The target was a GAF domain-containing protein from Micrococcaceae: MGKAALTPVNQKRTRQHAVAALGASGKFLLTPEQAEAERLKSLRETNLLDSGPEEPFDRIVGATRKFFNVGAASLSLIDGDVQHFKSVVGPLRDETPRQIALCTATVERNTMLIINDTLTDDRFASNPLVVGDPHIRFYAGFPLHGPRGWNIGTLCIIDQKPRSFPPSEQQVLRILAAIAQSYIDIRT

The starting antibody Fv, with VH and VL each numbered sequentially, was: VH: EVQLVQSGAEVKKPGESLKISCKGSGYTFTDSLIGWVRQMPGKGLEWMGIIFPDDSFTRYSPSFQGQVTISADKSISTAYLQWSSLKASDTAMYYCARIPVTGNTISPDIWGQGTMVTVSS VL: DIQMTQSPSTLSASVGDRVTITCRASQSVGNLLAWYQQRPGKAPKLLIYKASSLESGVPSRFSGSGSGTEFTLTISSLQPDDFATYYCQHLPTVDFTATFGQGTKVEIK

Predicted complex (target, then binder):
Amino acid sequence: MGKAALTPVNQKRTRQHAVAALGASGKFLLTPEQAEAERLKSLRETNLLDSGPEEPFDRIVGATRKFFNVGAASLSLIDGDVQHFKSVVGPLRDETPRQIALCTATVERNTMLIINDTLTDDRFASNPLVVGDPHIRFYAGFPLHGPRGWNIGTLCIIDQKPRSFPPSEQQVLRILAAIAQSYIDIRT
Amino acid sequence: EVQLVQSGAEVKKPGESLKISCKGSGYTFTDSLIGWVRQMPGKGLEWMGIIFPDDSFTRYSPSFQGQVTISADKSISTAYLQWSSLKASDTAMYYCARIPVTGNTISPDIWGQGTMVTVSS
Amino acid sequence: DIQMTQSPSTLSASVGDRVTITCRASQSVGNLLAWYQQRPGKAPKLLIYKASSLESGVPSRFSGSGSGTEFTLTISSLQPDDFATYYCQHLPTVDFTATFGQGTKVEIK
């Protein structure tokens, strides 16, 4: 990921905790605590946590894993202290502490996160999910948002082997995320 | 100004080869997909396939797989549609279209003017 | 694969009329639905993307609505330039295929 400054909503918004208070609207109106409260409100308004399995999301996640031929794919939701899976295909636990979930890094951004090899990335090389089960080596995730543009989760792919992720595959993930996002958008 | 400019109309005989072109300008050619669309005389629009010019990643609709070749030369911002052996049933208007993928928005937004291909004995 | 069915196939209308065209998908496409206008002898032109978002430079008399499987294009007051064929299209499927509706021809009454 390249060097970044404050920019419009779609790209290059790289932020510390105070900068995360900008939200999807780009306004400096909220403390980190207020921003997190608004993000959680956005997540709950989608009703994704309480609705159980839903065929459209299962179809997208299944197609995602199949297209990329990776060990796992998921649509994850980052709630308070826990990552939940709205849908998952592959050998992943039902719940993951937010602080160790790789998708947490993705929801803190407005751009795709790509890690070709976790062991070569200082942010993740010591992560419990990398050094221990399930031994994640490759990750790519795209942020998904709820009402008012707050990031609530991700569409992601994970593998136990390092993997390149060329521009064409990045476009595929964006397309799949757009499909997932469209189903989220029509609920609210 | 964003434009896709296609090569001129073609009149061919069955069995001949043909390669038509679509040149993009006014945008970064390698940042978007290019799609090809057929419109047979008096008929609707049919999706043929796509290419990502940056690495030549291609996908064809099932009915066109093996019938045409989609390619690109990114050094001259040009995509191509090619037949090795034309049939009379290939007579149609052919369009190229740009498909930007920005954030999570995807729509063919800019279309070429079309290339009429006529295949007759 | 997803089938897109437009109705009606042809409609006759006068300048000033409110025109409504319906597009039905065989399975949900969320809001990833676009509308195109094709005048005789011309390339298609994007009008509406994401079901209801108006493309830049398109007159505000055009609007789109709907989600899931049922979508509507509305022309609030038909103008002479609006006599054309209109297509809906879902994009994308996971196979990178896109499907157009069969088209709706809007003719002068």

All structures and binding effects described here were computed, and none was measured.

The first mutant carried VL Thr93Ser and ranked higher than the starting design. This CDR-L3 residue only grazed target Ile179, both before and after losing its methyl group, so the contacts did not explain the gain. The mutant became the working design.

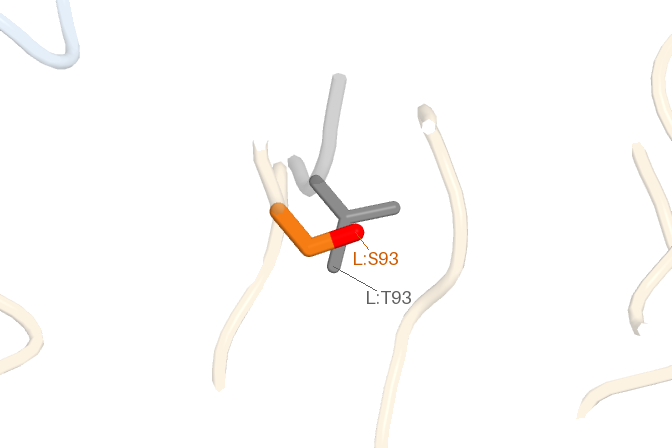
VL Thr93Ser, with the old side chain in gray and the new one in orange; target residues, blue in close-ups, are too distant to appear here. Only one of the repeated predictions is pictured each time, with dashes for its possible hydrogen bonds; the description keeps to bonds found in a majority of the models.

With VH Val101Tyr, VL Ser28Ala and VL Phe96Tyr together, predicted affinity was far lower. VH Val101 had rested against target Gln171 and Ile175, VL Phe96 against target Phe67, Val172, Ile175 and Leu176, and VL Ser28 had made a backbone hydrogen bond to target Tyr183. The mutant could not be placed reliably and was dropped. A hydroxyl in the nonpolar patch around VL 96, or extra bulk at VH 101, may have been responsible.

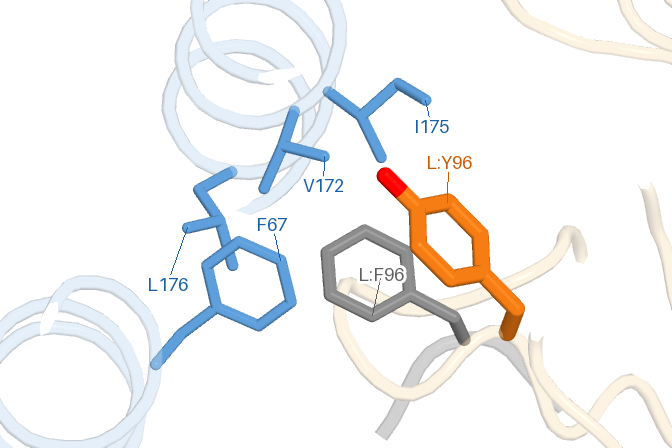
VL Phe96Tyr laid onto the earlier design's pose, with target Phe67, Val172, Ile175 and Leu176.

A mutant combining VH Asp54Leu, VH Val101His and VL Pro92Ala ranked far worse than the working design. VH Asp54 had only brushed target Pro167, but the other two residues lay on a target helix, VH Val101 at Gln171 and Ile175, and VL Pro92 at Ile175 and Ile179. No dependable binding geometry emerged. A polar ring and a shortened side chain could both have weakened the nonpolar cover over target Ile175, though neither was tested alone.

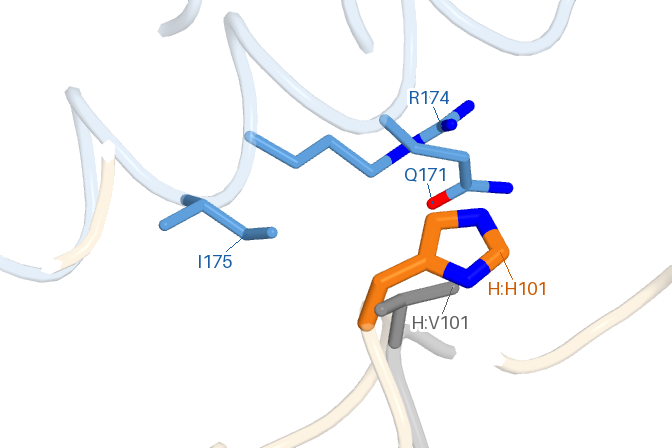
VH Val101His superimposed on the earlier design's pose, beside target Gln171, Arg174 and Ile175.

The substitutions VH Phe57Met, VH Val101Ala and VL Val29Leu gave a mutant far inferior by the score. VH Phe57 had covered target Phe67 and Val172, while VL Val29 had skimmed target Ser182 and Tyr183. Alanine at VH 101 offered less surface to target Gln171 and Ile175, but the new contacts were too uncertain to read. Larger and smaller replacements had now both accompanied steep losses, suggesting that valine fitted this site, although other substitutions were always present.

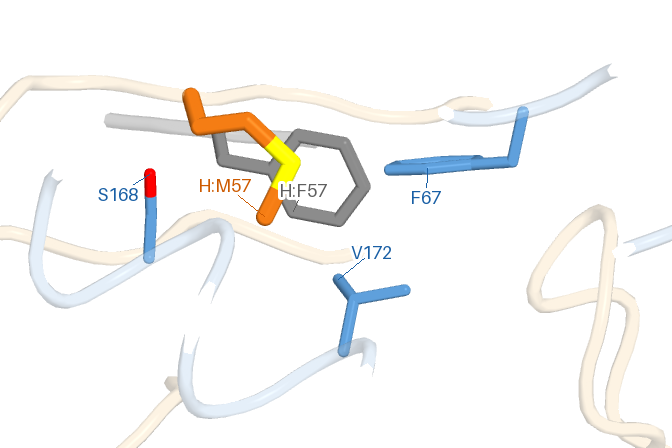
VH Phe57Met with target Phe67, Ser168 and Val172.

The modelled interface deteriorated sharply with the combination of VH Phe52Gln, VL Gly30Thr and VL Pro92Val, and it was not kept. The ring of VH Phe52 had lain across target Pro167, Ser168 and Gln171, at the start of the helix. VL Gly30 had sat lightly by target Ser182, Tyr183 and Ile186 at the far end, with VL Pro92 in between. The mutant's position was unresolved, so the cost could not be divided among the lost aromatic surface and the two newly branched loop residues.

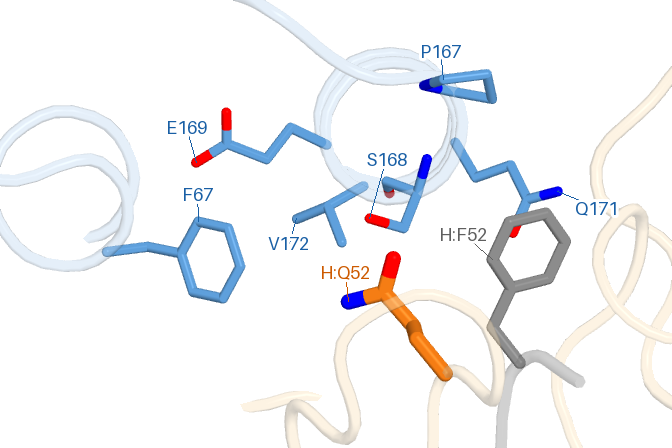
VH Phe52Gln among target Phe67, Pro167, Ser168, Glu169, Gln171 and Val172.

VL Gly30Glu, tried alone, ranked far lower. Glycine had made only glancing contact with target Ser182, Tyr183 and Ile186, yet replacing it left no trustworthy model of the complex. This part of CDR-L1 probably passed too close to the helix to admit a long, charged side chain, or needed a backbone shape that favored glycine. Glycine stayed.

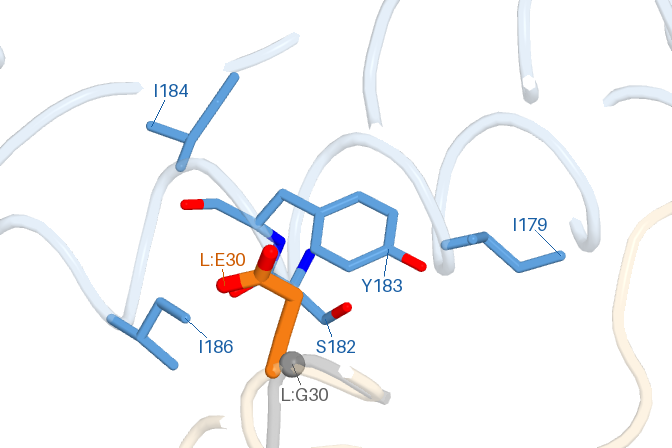
VL Gly30Glu laid onto the earlier design's pose, near target Ile179, Ser182, Tyr183, Ile184 and Ile186.

For VH Asp54Val, VH Asp55Val and VH Pro108Lys combined, predicted affinity was lower than for the working design. VH Asp55 had leaned on target Ser168 and formed a hydrogen bond with it, whereas VH Asp54 hardly reached target Pro167 and VH Pro108 had no persistent contact. A valine side chain cannot form a hydrogen bond, which made VH 55 the likeliest source of the loss, but the mutant's placement was too doubtful to confirm this.

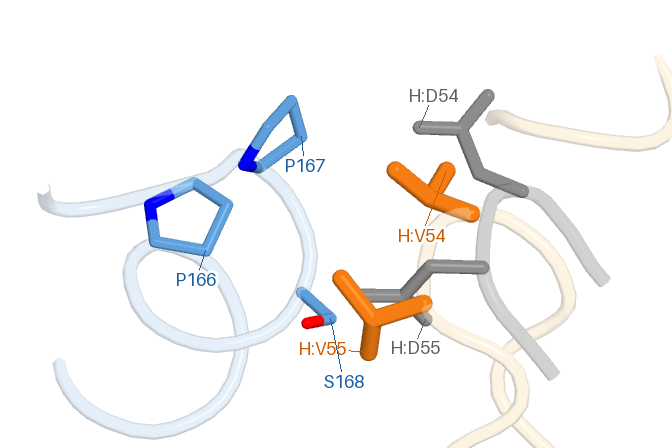
VH Asp55Val and Asp54Val overlaid on the earlier design's pose, with target Pro166, Pro167 and Ser168.

The single substitution VH Phe57Arg ranked far better and entered the working design. Phenylalanine at this CDR-H2 position had contacted target Phe67 and Val172. Arginine kept only the former, and VH Phe52 also lost its contact with target Ser168, so packing did not account for the gain. One plausible reason was electrostatic: arginine could lay its aliphatic stem on target Phe67 while bringing a positive charge near target Glu169.

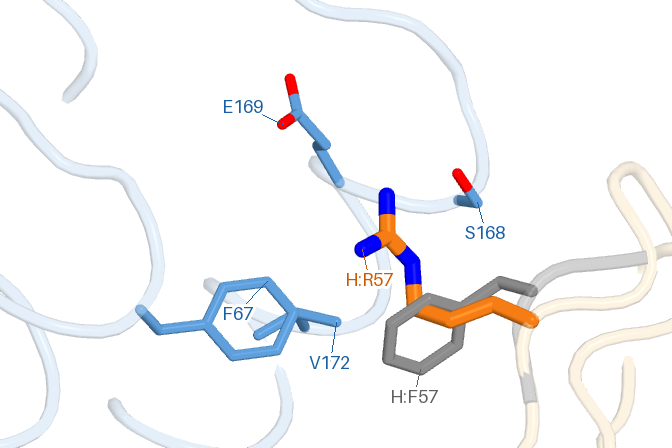
VH Phe57Arg with target Phe67, Ser168, Glu169 and Val172.

Adding VH Asp54Val, VH Asp109Met and VL Pro92Leu improved the modelled interface, and all three were carried forward. VH Val54 settled against target Ser168, where aspartate had met target Pro167. VL Leu92 touched target Ile175 and Ile179 more lightly than proline had, and VH 109 made no lasting contact in either form.

Elsewhere, VH Asn104 reached target Phe142, VL Val94 reached target Leu176, and VL Ser28 gained a backbone hydrogen bond to target Arg59. VH Phe52 left target Gln171, and the binder's own VH Arg59 left target Phe67. Such scattered changes suggested a small resettling of the Fv that could not be credited to any one substitution.

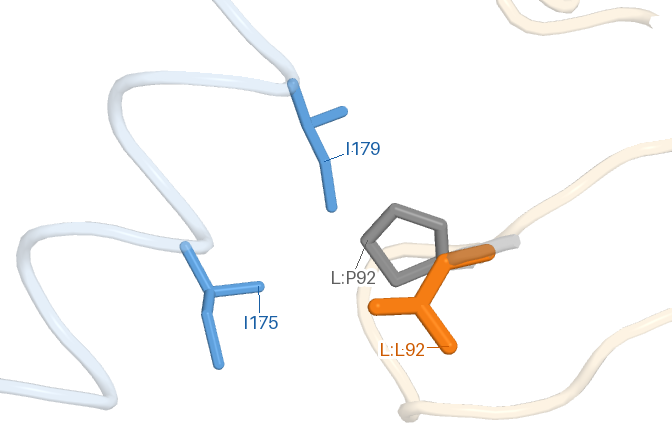
VL Pro92Leu beside target Ile175 and Ile179.

VH Ile106Pro, VL Ser53Asn and VL Val94Ala together ranked worse and were set aside. Proline preserved the contact of VH 106 with target Ala178, and VL 53 remained off the interface. The clearest difference was at VL 94, where valine had nestled among target Ile60, Ala63, Leu176 and Ile179 and alanine scarcely reached them. Underfilling this nonpolar groove between two helices probably outweighed the new contacts of VH Phe52 with target Ser168 and Gln171, and of VH Val54 with target Pro167.

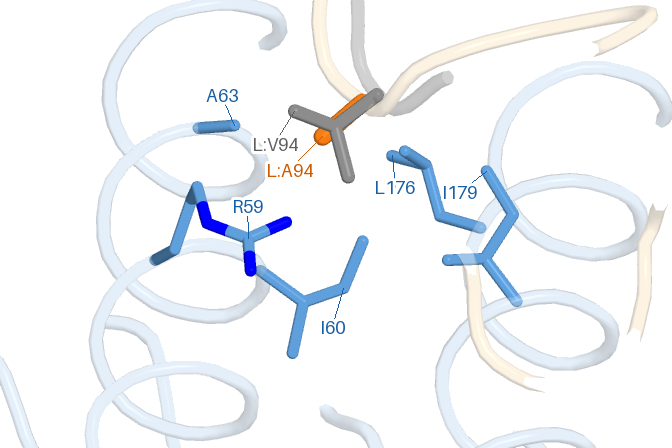
VL Val94Ala with target Arg59, Ile60, Ala63, Leu176 and Ile179.

A mutant bearing VL Gly30Ile, VL Leu32Val and VL Phe96Trp had far lower predicted affinity than the working design. VL Ile30 lay against target Arg59, Ile60 and Ile179, away from glycine's former neighbors. VL Val32 held target Ile179 but lost Ser182, and VL Trp96 held target Phe67 and Val172 but lost Ile175 and Leu176. The backbone hydrogen bonds from VL Ser28 to target Arg59 and Tyr183 also disappeared, as did the contact of VL Asn31 with target Ile186. Added bulk may have displaced VL along the helix.

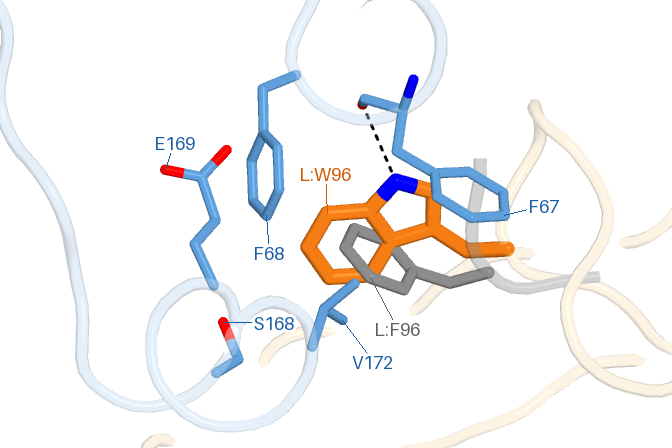
VL Phe96Trp, with the old binder laid onto the new pose, near target Phe67, Phe68, Ser168, Glu169 and Val172.

VH Thr30Tyr, VH Gly103Trp and VL Ser28Phe left the ranking about the same and were not adopted. VH Tyr30 kept the backbone hydrogen bond to target Gln171. VH Trp103 lay on target Asn110 and Phe142, where glycine had skirted target Phe142 and Arg174. VL Phe28 kept the backbone bond to target Arg59 and exchanged the one to Tyr183 for packing against target Pro56, Tyr183 and Ile186. More aromatic contact at the rim thus brought no net predicted benefit, even with a new hydrogen bond from VH Arg57 to the backbone of target Ser168.

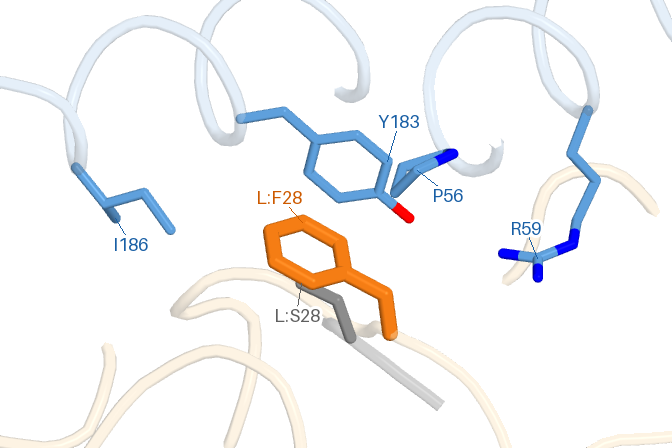
VL Ser28Phe with target Pro56, Arg59, Tyr183 and Ile186.

With VL Phe96Leu alone, predicted affinity was essentially unchanged. Leucine still reached target Phe67, Val172 and Ile175, though no longer Leu176. VH Arg57 slipped off target Phe67, while VH Phe52 picked up target Ser168 and Gln171 and VH Val54 picked up target Pro167. An aromatic ring therefore seemed dispensable at VL 96, although the working design retained phenylalanine.

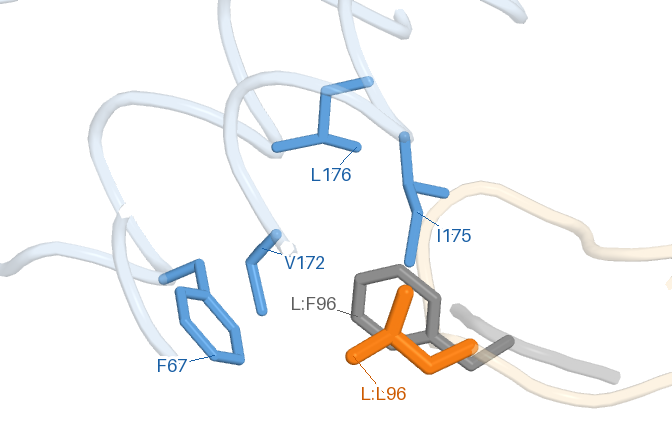
VL Phe96Leu among target Phe67, Val172, Ile175 and Leu176.

VL Phe96Ile was far inferior by the score and was discarded. Where phenylalanine had covered target Phe67, Val172, Ile175 and Leu176, the mutant gave no reliable arrangement. Isoleucine matches leucine in size and is similarly nonpolar, so shape was the likely cause. Branching next to the backbone may have strained CDR-L3 or kept the side chain from spreading over the patch.

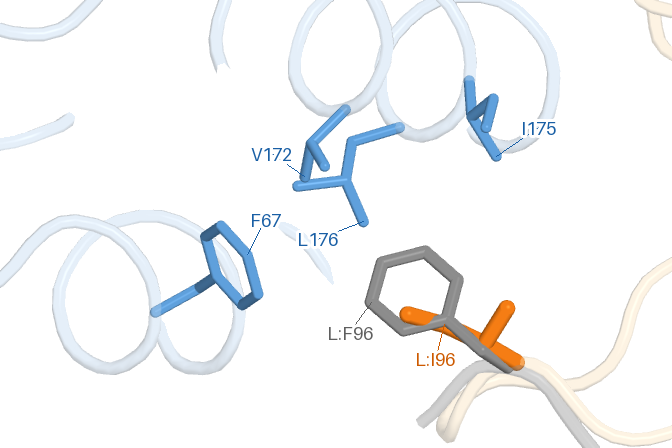
VL Phe96Ile superimposed on the earlier design's pose, with target Phe67, Val172, Ile175 and Leu176.

The mutant with VH Gly103Asp, VH Pro108Lys and VL Ala98Val ranked higher and became the working design. None of the new residues touched the target consistently, and the faint contacts of VH Gly103 with target Phe142 and Arg174 were gone. VL Ser28 also lost its backbone bond to target Tyr183, and VL Val94 its contact with target Leu176. The contacts did not explain the result. Longer-range attraction between VH Asp103 and target Arg174, or better-supported loops, remained possibilities.

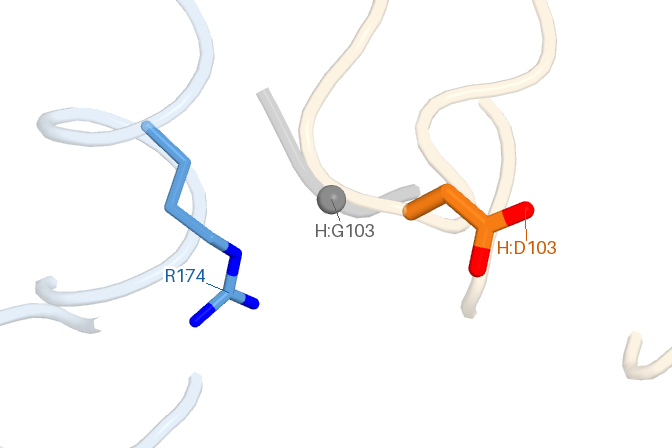
VH Gly103Asp and target Arg174.

VL Ser28Glu ranked about level with the working design and was not retained. Like serine, glutamate rested on target Pro56 and made a backbone hydrogen bond to target Arg59. A negative charge near that arginine added no evident benefit, consistent with a position that contributed mainly through its backbone.

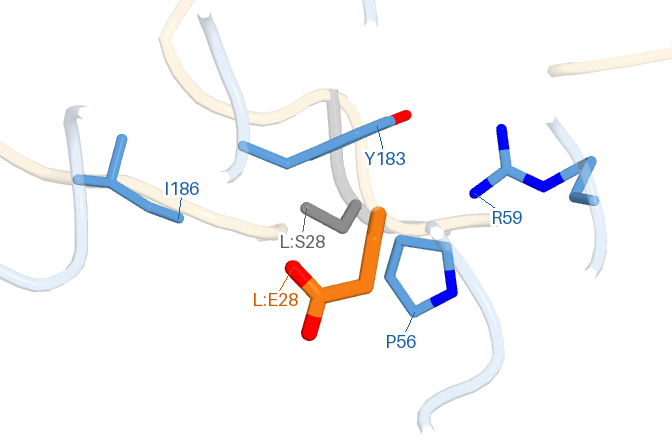
VL Ser28Glu with target Pro56, Arg59, Tyr183 and Ile186.

The best design overall carried VH Asp54Val, Phe57Arg, Gly103Asp, Pro108Lys and Asp109Met, with VL Pro92Leu, Thr93Ser and Ala98Val. It ranked far better than the start, and its interface was predicted with confidence. Its sequence was: VH: EVQLVQSGAEVKKPGESLKISCKGSGYTFTDSLIGWVRQMPGKGLEWMGIIFPVDSRTRYSPSFQGQVTISADKSISTAYLQWSSLKASDTAMYYCARIPVTDNTISKMIWGQGTMVTVSS VL: DIQMTQSPSTLSASVGDRVTITCRASQSVGNLLAWYQQRPGKAPKLLIYKASSLESGVPSRFSGSGSGTEFTLTISSLQPDDFATYYCQHLLSVDFTVTFGQGTKVEIK

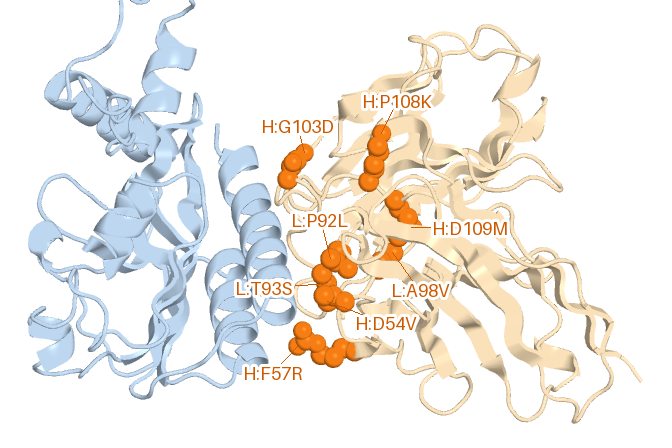
The whole final complex, with the target in pale blue, the binder in pale orange and the side chains that differ from the start as orange spheres.

The predictions favored well-fitted nonpolar side chains over the target helix running from Ser168 to Ile186 and the neighboring helix bearing Ile60, Ala63 and Phe67. At the center, they favored phenylalanine or leucine at VL 96 against target Phe67, Val172 and Ile175. Valine also appeared preferable at VL 94 and VH 101, on the evidence of combined mutants only. VH Leu33, Phe52 and Ile106 and VL Leu32 completed the nonpolar cover in the best design.

At the edges, the clearest predicted preference was for arginine at VH 57, which in the final model lay on target Phe67, bonded to the backbone of target Ser168 and formed a salt bridge with target Glu169. Glycine at VL 30 was favored, as were, less certainly, aspartate at VH 55 and phenylalanine at VH 52. VL 28 and VH 30 supplied backbone hydrogen bonds that survived changes of side chain. The predictions argued against isoleucine at VL 96 and glutamate at VL 30 and, more tentatively, against tyrosine or tryptophan at VL 96, other side chains at VL 30, shrinking VL 94 and replacing VH Val101. They gave no reason to add aromatic bulk at the rim.